The target, a methyltransferase family protein from Paenibacillus taihuensis: MKAMYRNIHRVLKTGGYSVMFDVHPFMRPFSGEAGTLEVVKPYDKTGPIGDVPRYRWRVQDFVNAIVSSGLSLARLEEMYAVDGTFWVDESDDDVKQPSQAELDSYCDWKSNPLAALPQWLAVRSVK

The starting binder, a nanobody (VHH) of 113 residues: QVQLQESGGGLVQAGGSLRLSCAASGNRVSTDAHGWYRQAPGKEREFVAAIILEDFTFYADSVKGRFTISRDNAKNTVYLQMNSLKPEDTAVYYCASGGFRYWGQGTQVTVSS

Backbone model:
Amino acid sequence: MKAMYRNIHRVLKTGGYSVMFDVHPFMRPFSGEAGTLEVVKPYDKTGPIGDVPRYRWRVQDFVNAIVSSGLSLARLEEMYAVDGTFWVDESDDDVKQPSQAELDSYCDWKSNPLAALPQWLAVRSVK
Amino acid sequence: QVQLQESGGGLVQAGGSLRLSCAASGNRVSTDAHGWYRQAPGKEREFVAAIILEDFTFYADSVKGRFTISRDNAKNTVYLQMNSLKPEDTAVYYCASGGFRYWGQGTQVTVSS
């Protein structure tokens, strides 16, 4: 399930197209805690963030990078999480893991307002 | 708001083929990402195939080379061609559409040995 989305961030491949998958930029301003719209940073704070560092690009940043490279934007699609594990931090042992009932509720936007927005962005560019 | 209807399931012998169809209400197939998921009794729902960005396809390792996802925008329908079926493919198959937001009620596929 998550393997299609996890760790995929692709820029142009040799051979005339690229496919990019990333967490949708609309998710980045929020804490990511299910059930809340707590804002923890402005949408335009793109980075560098942290020690690695990390970047949190906006939709315009992806589109403009493609256009500035002389490529065409062929298609952009927004997608939603297929289950509530999107909002679960599996790497933090101190965080109580949600019950199955809580996981199911995370995909209902009336229970989790973050589910009203798309969780994933996919972009296809061509030469 | 989008309704999906799966069809084409049934009983088939191992090594056989089936073609599943997922008809969407409205003209949403041409604009959205689509996928197929399946759930066997006592197991978690698992990813089978997706078609995104018009014609970019992904498959679970267990079905690569045997299954093909496709879409027909004129018929507003997504397909899953399943070849070389195995008993392990027995499950309820669900169509997911609208960027995986909307799900059908499922169609049963049973593969007998």

Residues are numbered sequentially along each chain, not by an antibody scheme. Every structure and every effect on binding described here is inferred by computation, and none has been observed in an experiment.

The site combines target strands, which carry V19, R75 to M79 and A122 to R124, with a loop bearing Y80 and V82 and a helix bearing M4. The binder's CDR2 lies against the strands, CDR1 reaches target R75 and M79, and CDR3 meets the loop alongside framework residues Y37, R45 and W103. Each candidate is compared with the parent, the best design so far, which at first is the starting binder.

The G99->Q form of the binder is predicted to grip the target far less tightly. In the parent, G99 of CDR3 makes a main-chain hydrogen bond with the main chain of target Y80, and the candidate has no reliable pose. Glycine allows close approach and unusual backbone angles, so a side chain may be hard to accommodate while this residue holds that bond.

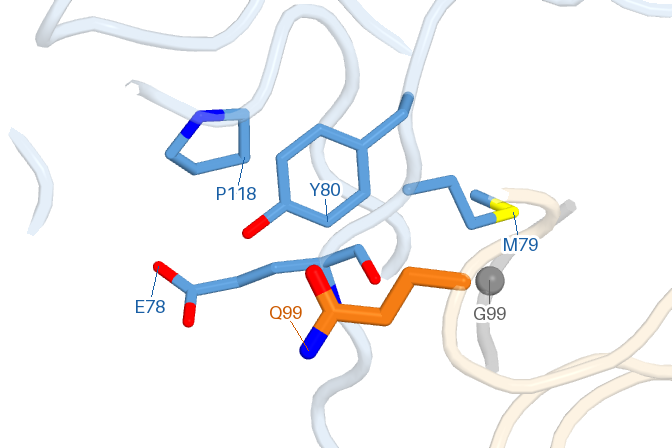
G99->Q overlaid on the parent's pose near target E78, M79 and Y80, with the old side chain gray, the new one orange and target residues blue, as in all close-ups. Each close-up shows one of several predicted models, with close polar atoms joined by dashes; the text follows the consensus of the predictions, so the two can differ.

F56->R is predicted to be very unfavorable for binding. F56 of CDR2 rests against target Y17 and V19, and with arginine the complex cannot be modelled with confidence. A plausible reason is that this patch suits an aromatic ring better than a positive charge, especially with target R124 nearby.

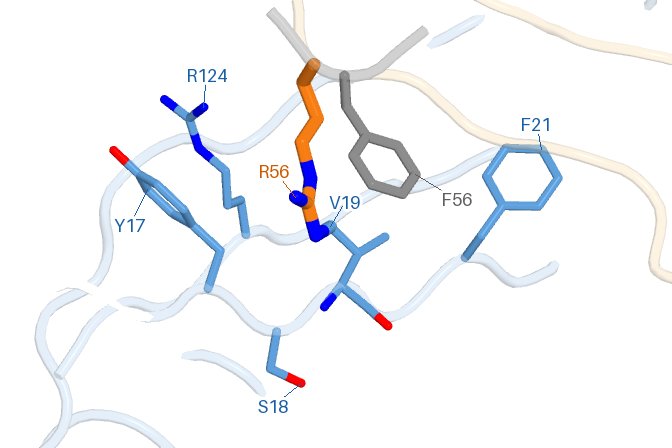
F56->R beside target Y17, V19 and R124.

The computed change in binding for R101->D is a large decrease. R101 of CDR3 lies against the ring of target Y80, whereas the aspartate candidate finds no convincing placement. Arginine is long, with a flat, positive tip that suits an aromatic neighbor, and aspartate offers neither the reach nor the charge.

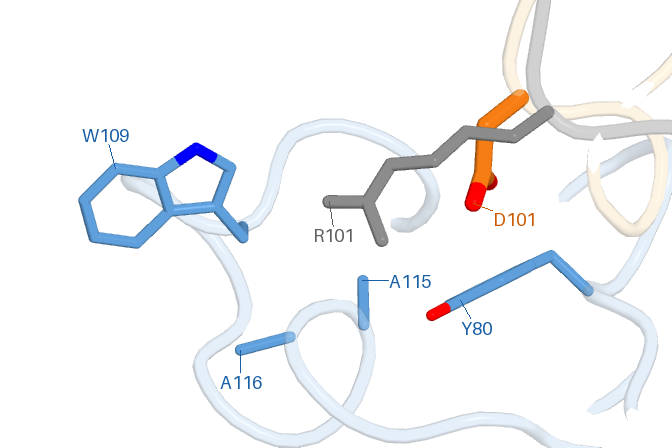
R101->D on the parent's pose, with target Y80, W109 and A115.

Under the D55->R variant, interaction with the target is expected to be strongly disfavored. D55 of CDR2 forms a salt bridge with target R124. Reversing the charge turns an attracting pair into a repelling one, which probably explains why no dependable pose emerges.

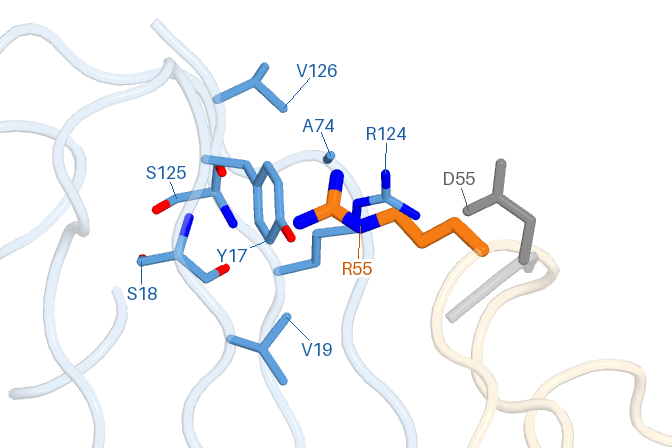
D55->R on the parent's pose, near target V19 and R124.

My read on the prediction for L53->Y is a large loss in affinity. L53 of CDR2 nestles among target R75, E77, A122, V123 and R124, with backbone hydrogen bonds to E77 and R124. The tyrosine candidate does not dock convincingly. Its larger, rigid ring may not fit where leucine does, and displacing the residue would endanger the hydrogen bonds too.

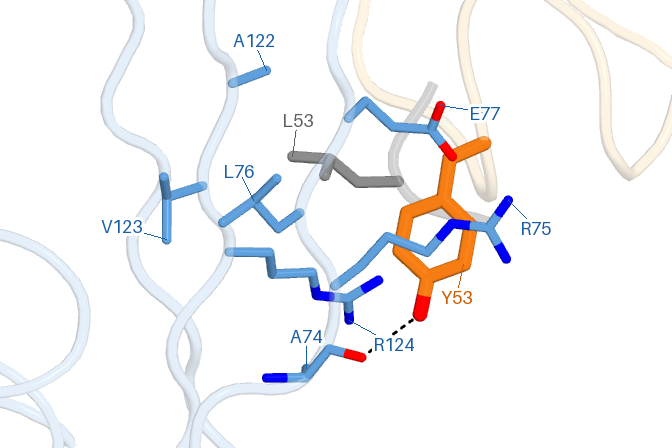
L53->Y among target R75, E77, A122, V123 and R124.

The L53->G + F100->E form is modelled as holding the target much more weakly, and its position on the target is uncertain. Glycine removes the leucine side chain from the strands, while glutamate puts a charge where F100 of CDR3 touches the nonpolar target residues M4, M79 and V82. Either could be costly, and their effects cannot be separated here.

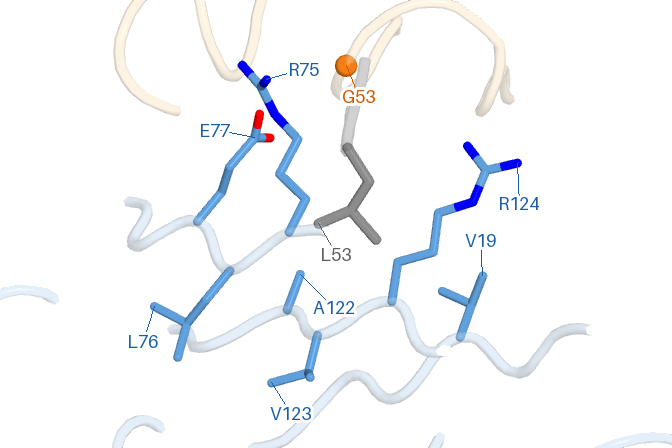
L53->G on the parent's pose, with target V19, R75, E77 and R124.

S30->D + A33->S is predicted to be favorable for binding. In CDR1, D30 keeps the backbone hydrogen bond that S30 makes with target R75. S33 retains alanine's contact with target M79 and adds a hydrogen bond to target E77, a natural job for a small hydroxyl group. The aspartate may also suit the positive charge of R75, although no salt bridge appears. The gain belongs to the two substitutions together, and this candidate becomes the parent.

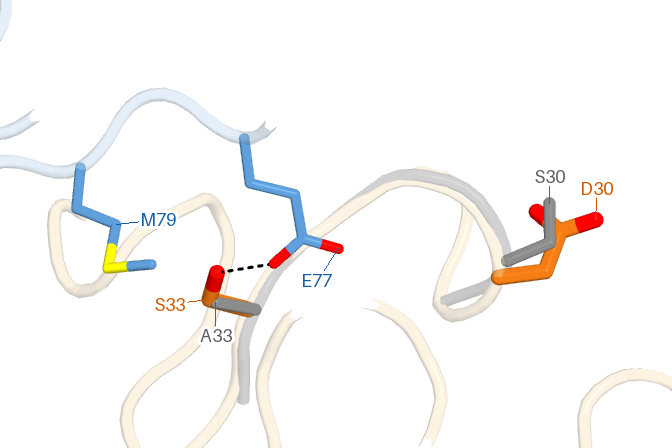
S30->D + A33->S, with target E77 and M79.

For G99->Q on this new parent, the computed change in binding is a decrease. Q99 keeps the main-chain bond with target Y80 and adds contact with target E78 and M79. Elsewhere, the backbone bond to target R75 passes from binder D30 to T31, binder S33 loses touch with M79, and binder Y59 loses a backbone bond that it makes to target N7 in the parent. The glutamine seems to gain its contacts at the expense of the surrounding fit.

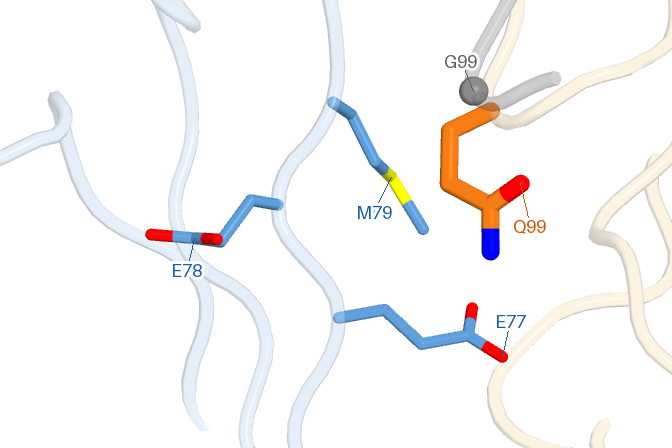
G99->Q next to target E77, E78 and M79.

With Y59->L + G99->A, interaction with the target is expected to be strongly disfavored. A99 preserves the bond with target Y80 and touches both M79 and Y80. In CDR2, L59 makes no lasting contact, so the bond to target N7 is gone. Binder R71 also moves away from the like charge of target R75, which ought to help if anything. These contacts do not readily explain so large a drop, and neither substitution can be singled out.

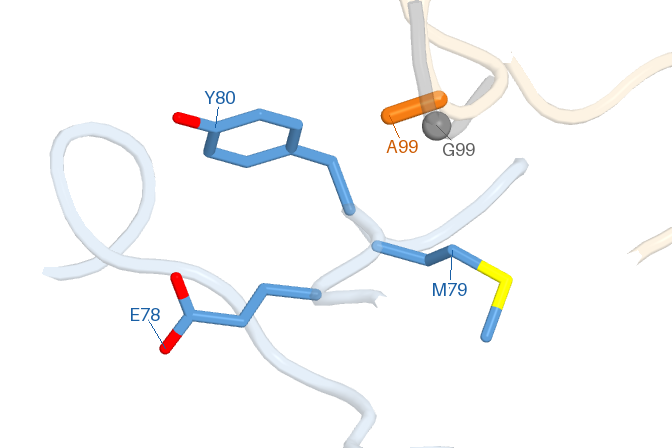
G99->A beside target E78, M79 and Y80.

Going by the model, G99->D probably brings a large loss in affinity. The parent's bond from G99 to target Y80 gives way to an unresolved binding pose. Aspartate adds bulk at what appears to be a tight spot, and its negative charge may be unwelcome near target E77 and E78.

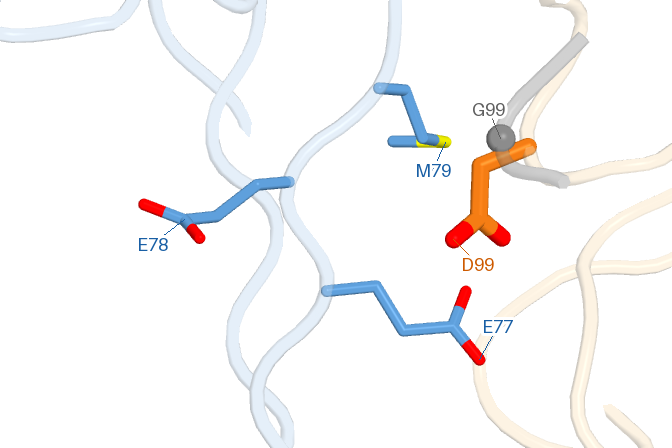
G99->D near target E77, E78 and M79.

The T31->K + G99->Y form is predicted to have a far weaker hold on the target, and no trustworthy complex is obtained. T31 of CDR1 only grazes target R75, so lysine could bring two positive charges together. Tyrosine puts a large ring where glycine lies close to the target's backbone. Both are possible causes.

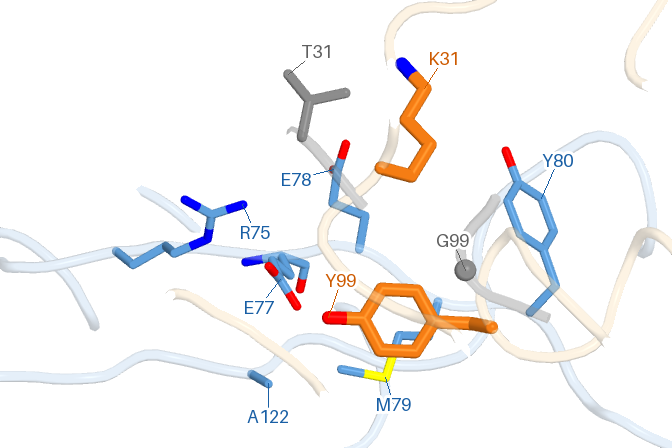
T31->K + G99->Y on the parent's pose, with target R75, E77, M79 and Y80.

R101->S is computed to be very unfavorable for binding. In this parent, R101 both leans on target Y80 and hydrogen-bonds to the backbone of target A115. Serine hardly reaches Y80 and makes no bond to A115. Binder Y59 and F100 also lose their contacts with target N7 and M4, and binder R71 again moves away from target R75. Since serine is neutral, the result suggests that losing arginine is costly even when no negative charge replaces it.

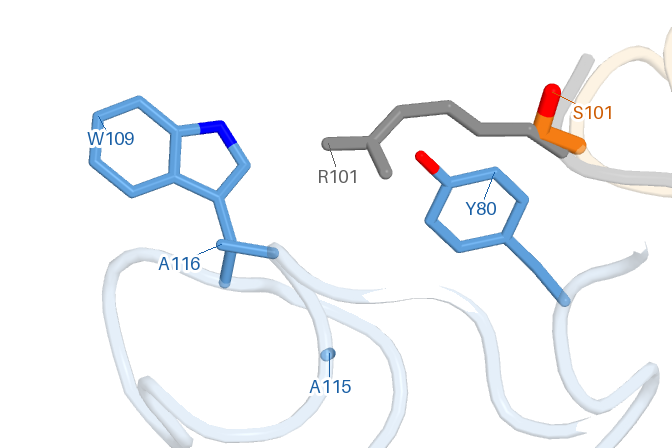
R101->S with target Y80, W109, A115 and A116.

The predicted change in binding for F56->Y is essentially none. F56 touches target V11, Y17 and V19 in the parent, while Y56 keeps V19 and trades the others for L12 and R124. The bond from binder Y59 to target N7 disappears with no apparent net cost. This patch seems to accept either aromatic ring, and the parent stays as it is.

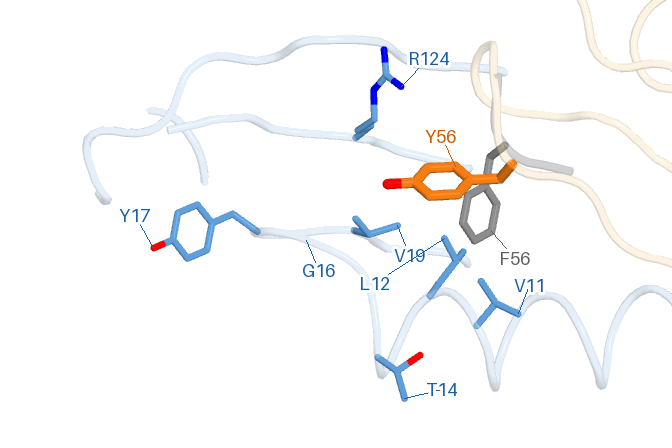
F56->Y among target V11, L12, Y17, V19 and R124.

Under the G98->L variant, interaction with the target is expected to be favored. G98 of CDR3 merely brushes target Y80, but L98 settles against target M1, M79 and V82, a nonpolar group well suited to leucine. It also takes over the main-chain bond with Y80 from binder G99, while binder F100 gives up its contacts with target M4 and M79.

The framework gains contacts as well: binder Y37 meets target D83, E44 meets target L103, and R45 makes a backbone hydrogen bond with target Q100. One substitution thus appears to reseat CDR3 and broaden the interface. This candidate becomes the parent.

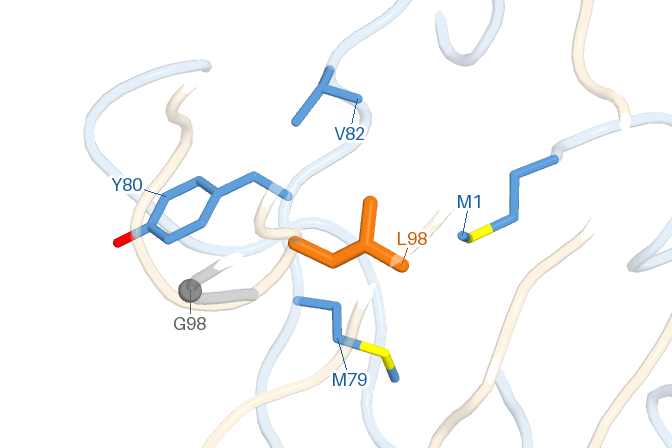
G98->L with target M1, M79, Y80 and V82, the old binder overlaid on the new pose.

My read on the prediction for G99->Q, now made alongside L98, is a gain in affinity. G99 in this parent has only glancing contact with target E78 and Y80, and Q99 lies against target E77. The likely difference from the earlier attempts is that L98 now holds the bond with Y80, leaving position 99 free to carry a long, neutral, polar side chain. A substitution's value can therefore reverse when its neighbor changes. This candidate becomes the parent.

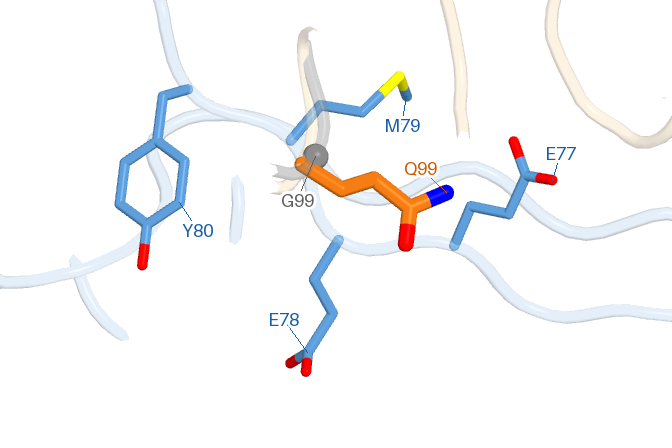
G99->Q with target E77, E78, M79 and Y80.

The L53->Y + R101->W form is predicted to grip the target much less tightly, with no credible pose. In the parent, L53 has its original contacts plus target V19, and R101 touches target Y80 and V82 while bonding to the backbone of A115. L53->Y alone fares badly in the starting binder and could account for this result, so little can be concluded about the tryptophan.

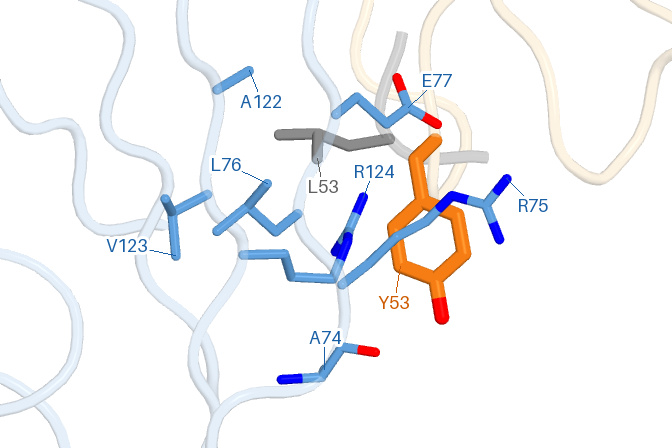
L53->Y on the parent's pose, among target R75, E77, A122 and R124.

R101->E is modelled as very unfavorable for binding, and the candidate cannot be placed on the target with any certainty. Glutamate is longer than aspartate, but its carboxylate cannot donate a hydrogen bond to the backbone of target A115 and is a poor partner for the face of target Y80. Together with the aspartate and serine results, this suggests that the position needs arginine's combination of length, positive charge and hydrogen-bond donors.

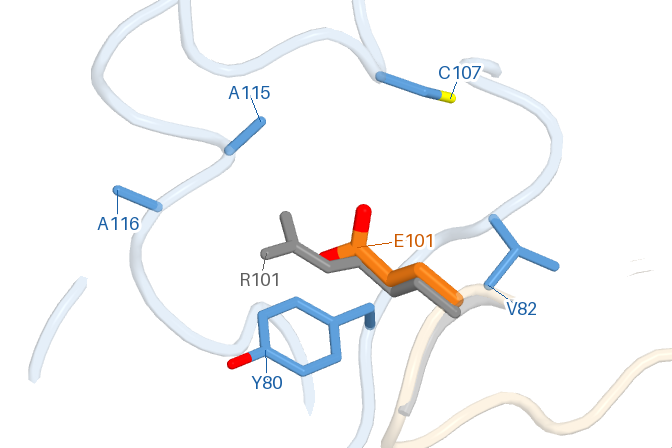
R101->E on the parent's pose, with target Y80, V82 and A115.

The best design overall carries S30->D + A33->S + G98->L + G99->Q. It is predicted to bind far better than the starting binder, and its interface is modelled with confidence.

Its sequence is: QVQLQESGGGLVQAGGSLRLSCAASGNRVDTDSHGWYRQAPGKEREFVAAIILEDFTFYADSVKGRFTISRDNAKNTVYLQMNSLKPEDTAVYYCASLQFRYWGQGTQVTVSS

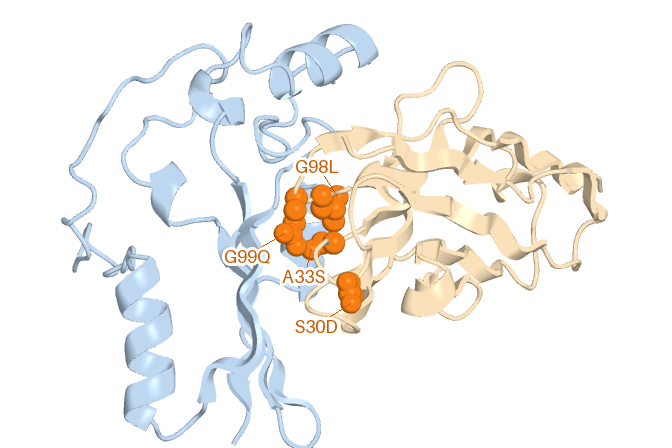
The whole final complex, with the target pale blue, the binder pale orange and the side chains that differ from the start as orange spheres.

Against the target's strands, the predictions favor a CDR2 with leucine at 53 and its backbone bonds intact, an acidic residue at 55 facing target R124, and an aromatic ring at 56 over target V19. In CDR1 they favor D30 and S33 as a pair, with the serine bonding to target E77. In CDR3 they favor a nonpolar leucine at 98, set against target M79 and V82 and bonded through its main chain to Y80, along with arginine at 101 reaching target Y80 and A115. Framework residues Y37 and W103 complete the cover over target V82.

The predictions argue against a positive charge at binder position 55 or 56, a bulky ring at 53, and a short or acidic residue at 101. Position 99 depends on context: glycine is preferred while it holds the bond with target Y80, and glutamine is favored once L98 takes on that role.